The target is a lipocalin-like domain-containing protein from Pedobacter, possibly a single domain of it.

Target sequence: MKKQLTFATMLLLFMAGIATGCKKETGADRSLKKKIEGKWQVSKVETTIEGTAMTTYTGIPTDFFEFRNDDNDQVEVSIGAQRTLGTYATLANDDLNLSLSGKILKSVVNTITDNKFEFTATVEGSSPKEVRKYYLSR

Starting nanobody, numbered sequentially along the chain: EVQLVESGGGVVQPGGSLRLSCVASRIIFRLPLMAWYRQTPGNQRDWLATINRKGFAEYADSVKGRFTVSRDNAKNTVYLQMNSLRPEDTALYYCRDLSRDYWGQGTLVTVSS

Backbone model:
């Protein structure tokens, strides 16, 4: 699967639907917040710590992100043995900040469709710099 | 445009308390996900606390139990109550709007005997 080209193409298509807001406000288009609500399985997480090789965590069936649809701006994350309840904010440019387990994840949305959600998060304050790419599906 | 203004900094002895305020100037936007940070010379800004628009809060381990973040949405204001202050809490304190990525100018807290 040519994921890099697929991601760029899908991002371009959804940037036209996501980024401007003008057509989205009048049609079937939805805000990023509405698009991400609900439960997503974790397919994998790629982690790069500056100066080291990328590592990959492969998701298991009990791993998830759940962006709660109760208007409390909360996200529940279960990865491996660790379960966390945090908060999130969607930005004006349709990117995403997460507050989880005492960390701020400044995130860029790479792909968002009905069944695929991929974002690249920088762990704020990390030294050396830590970047995680989350591949979520449902 | 949102402008964030911190206040309430000053000089306090160890064991003392201060309450910082962060006021947003733009009334038509409700305060979103907000955070407090602090910075010492030569270092990056350190995250201290986050509070979402519904009042759910999270704290850094270094301040948990001593600092409390709160908000008054009618006044577009977020507060940081700092108790049991220590010399290592000496820093420039910033508030931040995490939805628009705006920073205030900072307010200085000095804890010194």
């Amino acid at each position: 699967m040519k994921k890099q080209l697929t991601f760029a193409t899908m991002l371009l298509l959804f940037m036209a639907g996501i980024a401007t807001g003008c057509k989205k406000e009048t049609g079937a288009d939805r805000s990023l917040k509405k698009k991400i609500e609900g439960k997503w399985q974790v397919s994998k997480v790629e982690t790069t710590i500056e100066g080291t090789a990328m590592t990959t965590y492969t998701g298991i069936p009990t791993d998830f992100f759940e962006f709660r649809n109760d208007d409390n701006d909360q996200v529940e994350v279960s990865i491996g043995a660790q379960r966390t309840l945090g908060t999130y904010a969607t930005l004006a440019n349709d990117d995403l900040n997460l507050s989880l387990s005492g960390k701020i994840l400044k995130s860029v949305v790479n792909t968002i469709t009905d069944n695929k959600f991929e974002f690249t998060a920088t762990v704020e304050g990390s030294s050396p710099k830590e970047v995680r790419k989350y591949y979520l599906s449902r | 445009e949102v402008q964030l203004v911190e206040s309430g900094g000053g000089v306090v002895q160890p064991g003392g308390s201060l309450r910082l305020s962060c006021v947003a100037s733009r009334i038509i936007f409700r305060l979103p996900l907000m955070a407090w940070y602090r910075q010492t010379p030569g270092n990056q800004r350190d995250w201290l606390a986050t509070i979402n628009r519904k009042g759910f809060a999270e704290y850094a381990d270094s301040v948990k139990g001593r600092f409390t973040v709160s908000r008054d949405n009618a006044k577009n204001t977020v507060y940081l109550q700092m108790n049991s202050l220590r010399p290592e809490d000496t820093a420039l304190y910033y508030c931040r709007d995490l939805s628009r990525d705006y920073w205030g100018q900072g307010t200085l807290v000095t804890v010194s005997s």

All structures and binding effects described here come from prediction rather than measurement.

The first mutant combines R53N and F56L in the binder's CDR2. Arg53 forms salt bridges with target Asp71 and Asp73, while Phe56 packs against target Asn72 and Gln74. With both substitutions, the binder is predicted to bind far worse than the starting design, which remains the incumbent. No reliable bound structure emerges. Losing a positive charge beside an acidic loop is a plausible cause, though the leucine may contribute.

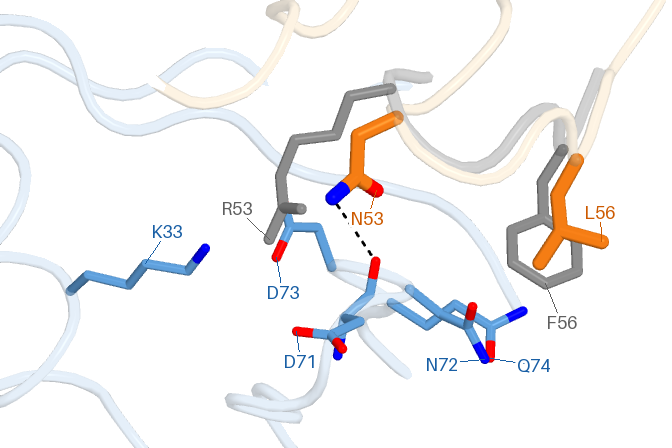
R53N and F56L near target Asp71, Asn72, Asp73 and Gln74, with old side chains gray, new ones orange and target residues blue. Here and below, any dashes link polar atoms that lie close in one sampled model; some don't hold up in repeat predictions, and the text doesn't count them.

Next come L98N and D101Y in CDR3. Leu98 rests on target Ile104 and hydrogen-bonds through its backbone to target Asn97, and Asp101 pairs with target Lys106. Predicted binding falls below the incumbent's. Asn98 keeps both contacts, while Tyr101 hydrogen-bonds to Asn97 and packs on Lys106 without supplying an opposite charge. The binder's Tyr37 also loses target Glu124, so the cost may be spread across several polar interactions.

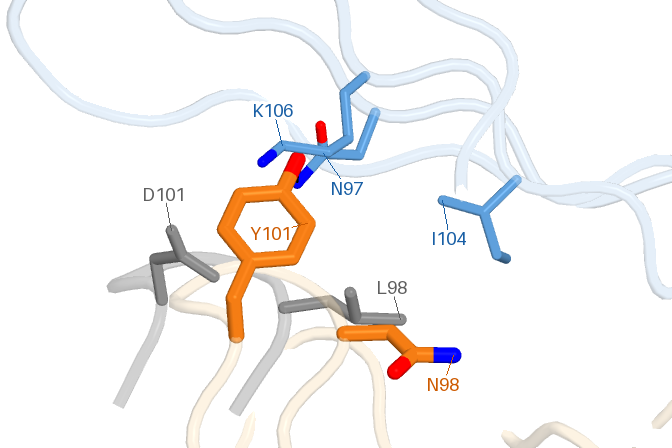
L98N and D101Y with target Asn97, Ile104 and Lys106.

F56M alone replaces the binder's ring against target Asn72 and Gln74 with a flexible chain. Its predicted effect on binding is detrimental. Met56 reaches only Gln74, and the binder's Arg53 loses its salt bridge to target Asp71. The ring may help hold CDR2 against this loop.

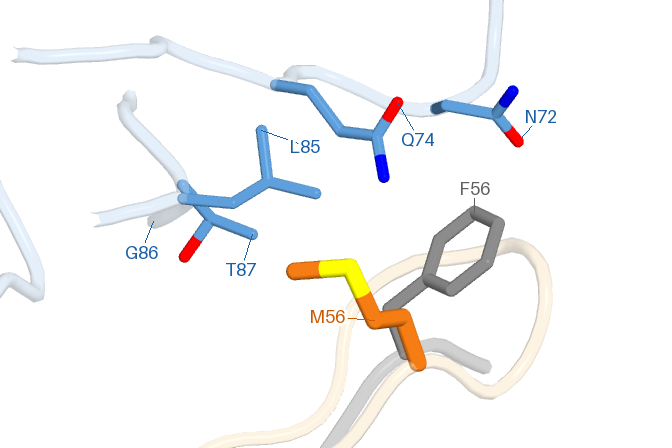
F56M with target Asn72, Gln74 and Thr87.

F56Y adds a hydroxyl to that same ring, and L98F enlarges the binder residue lying on target Ile104. If both are made, the binder is expected to bind far worse. Its placement becomes too uncertain to read contacts from. Both substitutions add bulk, so crowding is possible at either site.

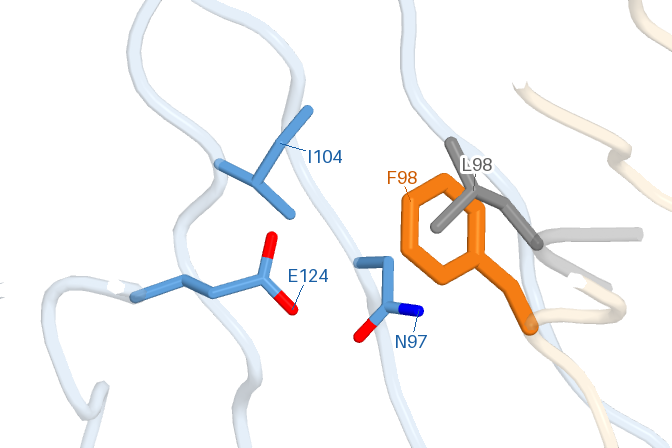
L98F with target Asn97, Ile104 and Glu124.

The next mutant pairs L33E, in CDR1, with L98I. Leu33 packs on target Ala89, and Leu98 sits by target Asn97 and Ile104. The prediction is a large regression from the incumbent, with no dependable complex. Glutamate would bring a charge against a small nonpolar residue, which is usually costly, but the altered branching at 98 could also matter.

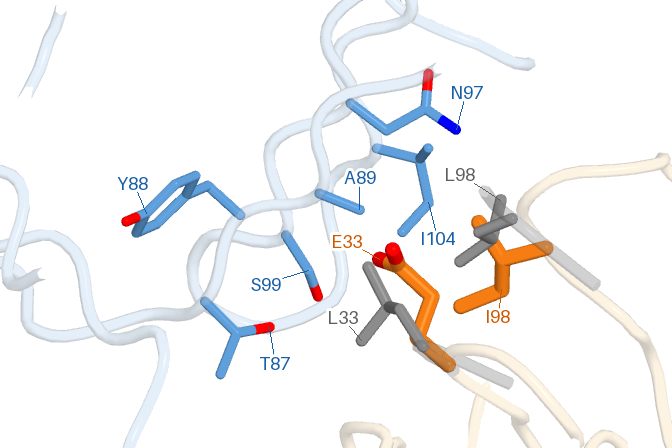
L33E and L98I with target Thr87, Ala89, Asn97 and Ile104.

F56D and R96H remove the binder's ring beside target Asn72 and Gln74 and its salt bridge to target Glu124. Arg96 also lies near a like charge, target Lys106. The computed effect on binding is unfavorable. His96 hydrogen-bonds to Lys106, Asp56 only grazes Gln74, and the binder's Arg53 again loses target Asp71. Any relief of repulsion apparently fails to repay these losses.

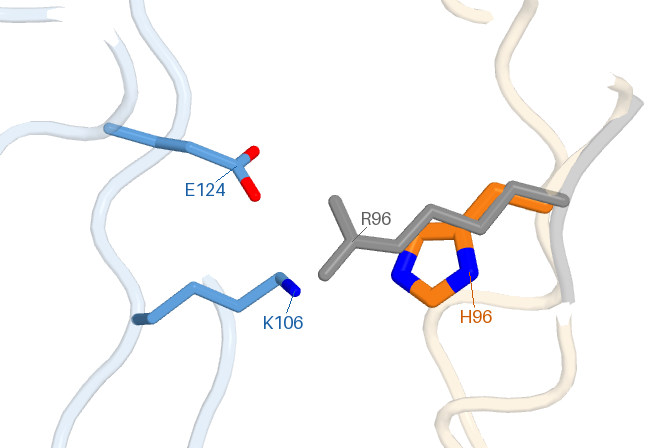
R96H with target Lys106 and Glu124.

F56L now appears with S99N. Phe56 packs on target Asn72 and Gln74, whereas the binder's Ser99, in CDR3, only brushes the target from Ala89 to Ala92. This pair is predicted to bind worse, so the starting design stays. Leu56 keeps both partners and Asn99 gains a hydrogen bond to the backbone of target Thr90. Elsewhere, the binder's Tyr37 and Trp47 lose packing on target Glu124 and Ile104, respectively, and its Asp101 approaches the like charge of Glu124. A local gain seems to come with a poorer overall fit.

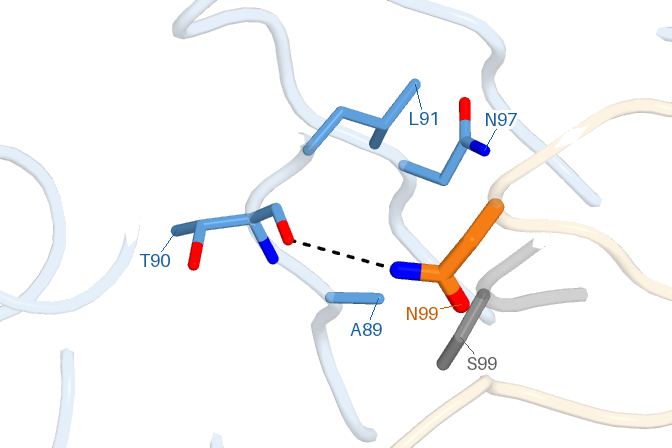
S99N with target Ala89, Thr90, Leu91 and Asn97.

L33V shortens the binder side chain that touches target Ala89. In the prediction it improves on the incumbent, and it is carried forward. Val33 packs on target Asp73 and Thr87 as well as Ala89. CDR2 adjusts too: Thr50 gains target Thr87, while Phe56 lets go of target Asn72. The compact, branched side chain probably lets the binder settle more snugly against this strand.

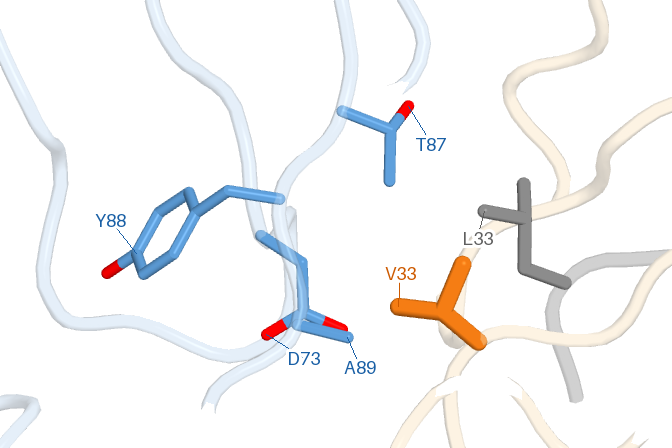
L33V with target Asp73, Thr87, Tyr88 and Ala89.

On this background, L98F and S99Y put two rings into CDR3. Leu98 now packs on target Asn97 and bonds to it through the backbone, and the binder's Ser99 still skims target Ala89 to Ala92. The modelled effect on binding is strongly detrimental. Phe98 touches target Ala89, Asn97 and Ile104, while Tyr99 reaches target Thr26 and Asp29, and the binder's Asp101 loses a hydrogen bond to Asn97. The rings may displace the loop, although the contacts alone do not explain so large a drop.

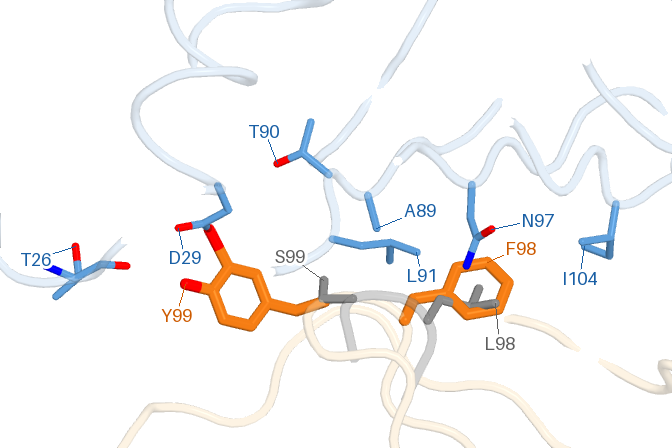
L98F and S99Y with target Thr26, Asp29, Ala89, Asn97 and Ile104.

E58Y and R96T each remove a binder charge. Glu58, in CDR2, hydrogen-bonds to and packs on the target's Ser99, and Arg96 pairs with target Glu124. If both are made, predicted binding is far worse, and no trustworthy pose is found. Threonine cannot replace the salt bridge, and tyrosine may be too bulky, but their effects cannot be separated.

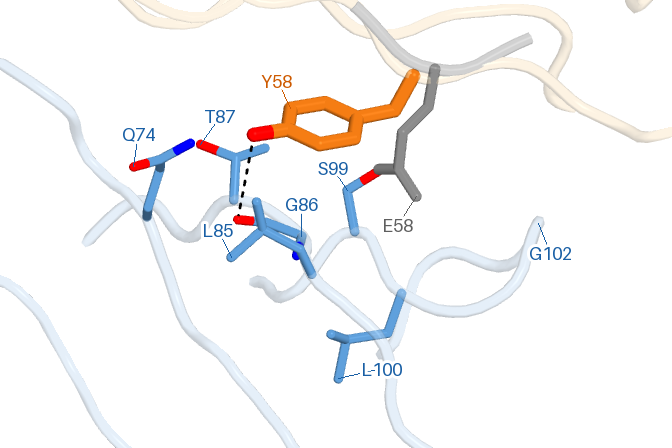
E58Y with target Thr87, Ser99 and Gly102.

The following mutant joins F29S to S99N. The binder's Phe29, in CDR1, has no lasting target contact, and its Ser99 lies loosely by target Ala89 to Ala92. The pair is a predicted improvement and joins L33V in the incumbent. Ser29 makes no steady contact either, while Asn99 packs on Ala89 and hydrogen-bonds to the backbone of Thr90. That bond is an appealing explanation, but it also formed in the weaker F56L and S99N mutant. Its value may depend on context, and F29S could act indirectly.

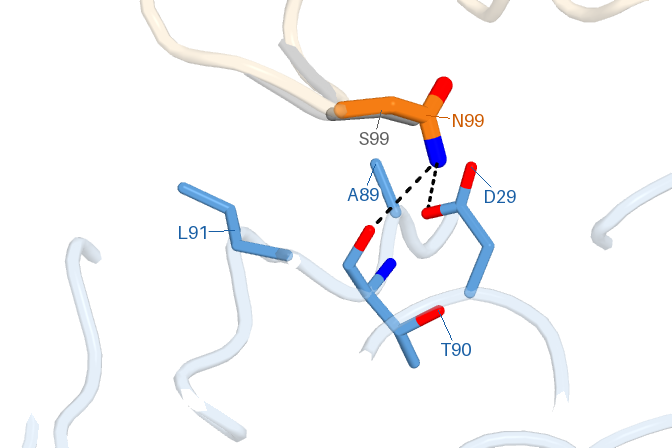
S99N with target Ala89, Thr90 and Leu91.

R96L and N99L make CDR3 more hydrophobic, replacing the binder's partners for target Glu124 and for target Ala89 and Thr90. Their predicted effect on binding is severely unfavorable, and the complex cannot be modelled with confidence. A leucine side chain can form neither the salt bridge nor the hydrogen bond, so polar groups on the target are probably left unsatisfied.

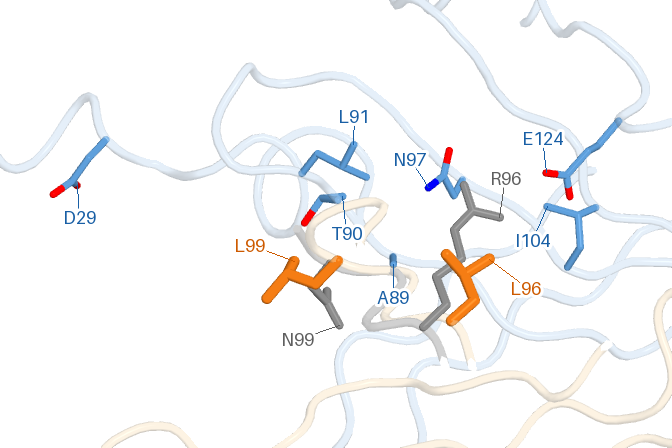
R96L and N99L with target Ala89, Thr90, Asn97 and Glu124.

R53S is then tried with N99Y. In the incumbent, Arg53 pairs with target Asp73 near the like charge of target Lys33, and Asn99 contacts target Ala89 and Thr90. With these substitutions, the binder is expected to bind far worse. No clear pose remains, and either the missing charge or the added ring could be responsible.

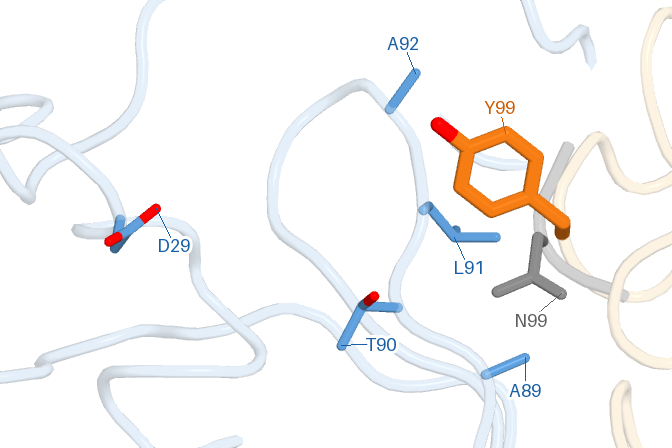
N99Y with target Ala89, Thr90, Leu91 and Ala92.

T50Y changes a small CDR2 residue that packs on the target's Thr87 and Ser99 and hydrogen-bonds to the latter. It is a steep predicted regression, leaving no credible bound arrangement. Threonine fits closely against these strands, and there is probably no room for a tyrosine ring.

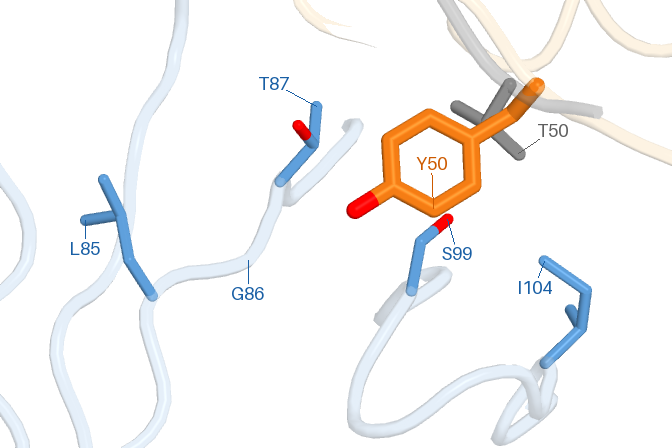
T50Y with target Thr87, Ser99 and Ile104.

N99Y by itself replaces the binder's amide beside target Ala89 and Thr90. The computed effect on binding is strongly detrimental, again without a reliable structure. Tyrosine at 99 is thus enough to do the damage, likely through its bulk and the lost bond to Thr90. The earlier pairing with R53S therefore says little about Arg53.

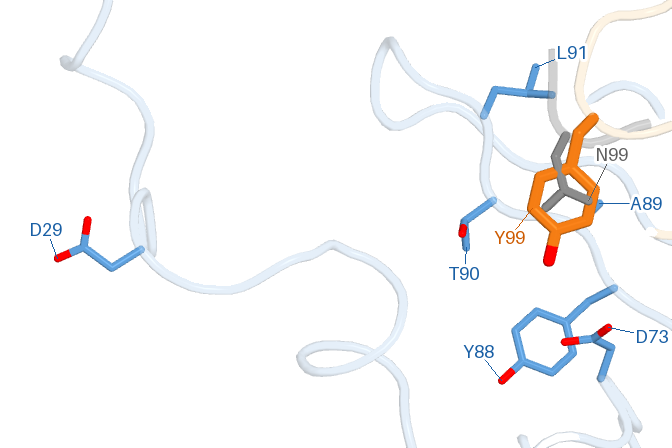
N99Y with target Tyr88, Ala89, Thr90 and Leu91.

P32R and E58D alter CDR1 and CDR2. Pro32 has no steady target contact, while Glu58 hydrogen-bonds to and packs on the target's Ser99. If both are made, the binder is predicted to bind better, and this mutant becomes the incumbent. Arg32 just reaches target Thr90, and Asp58 gives up Ser99 for a glancing contact with target Gly102. These contacts do not explain the gain, and neither substitution can be credited alone.

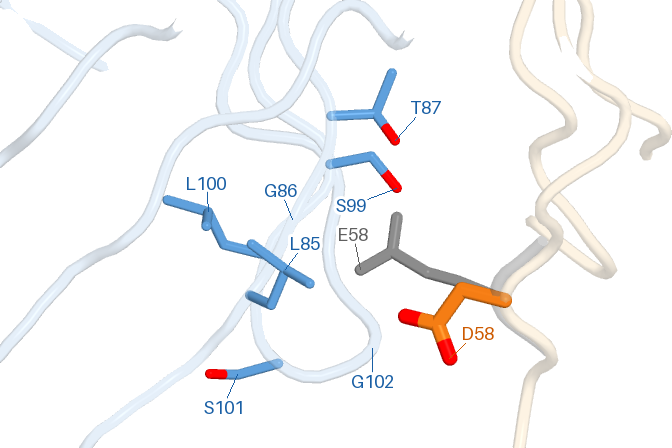
E58D with target Ser99, Ser101 and Gly102.

The best design overall carries F29S, P32R, L33V, E58D and S99N. It is predicted to bind far better than the start, with a confidently modelled interface.

Final sequence: EVQLVESGGGVVQPGGSLRLSCVASRIISRLRVMAWYRQTPGNQRDWLATINRKGFADYADSVKGRFTVSRDNAKNTVYLQMNSLRPEDTALYYCRDLNRDYWGQGTLVTVSS

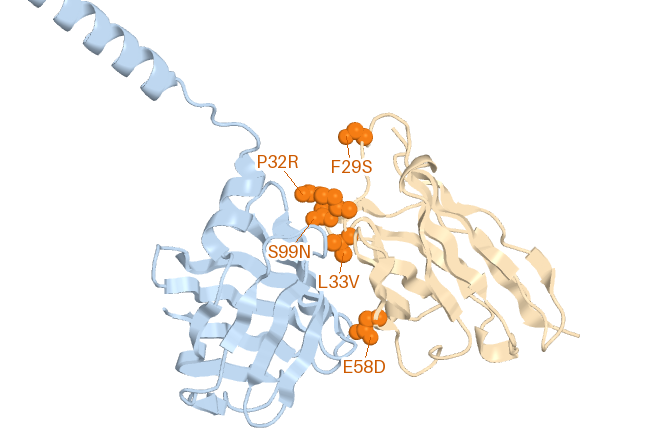
The final complex, with the target pale blue, the binder pale orange and side chains that differ from the start as orange spheres.

The predictions favor a binder that lays compact side chains against the target's strands. Valine at 33 fits target Asp73, Thr87 and Ala89, and is the only substitution shown to help on its own. Threonine at 50 meets the target's Thr87 and Ser99, leucine at 98 lies on target Asn97, and asparagine at 99 bonds to the backbone of target Thr90.

Around these, the modelled interface uses complementary charges: binder Arg53 with target Asp73, Arg96 with target Glu124, and Asp101 with target Lys106. Every mutant that removes one fares worse, though always alongside another substitution. The binder's Asn52 and Lys54 line the target loop at Asp71 and Asn72, while its framework contributes Tyr37 against target Glu124 and Trp47 against target Gly102 and Ile104.

The predictions argue most clearly against tyrosine at binder positions 50 and 99, and more tentatively against a ring at 98 or a negative charge at 33. They also favor keeping Phe56, since every mutant replacing it binds worse in the models, even though it is not among the final design's main contacts.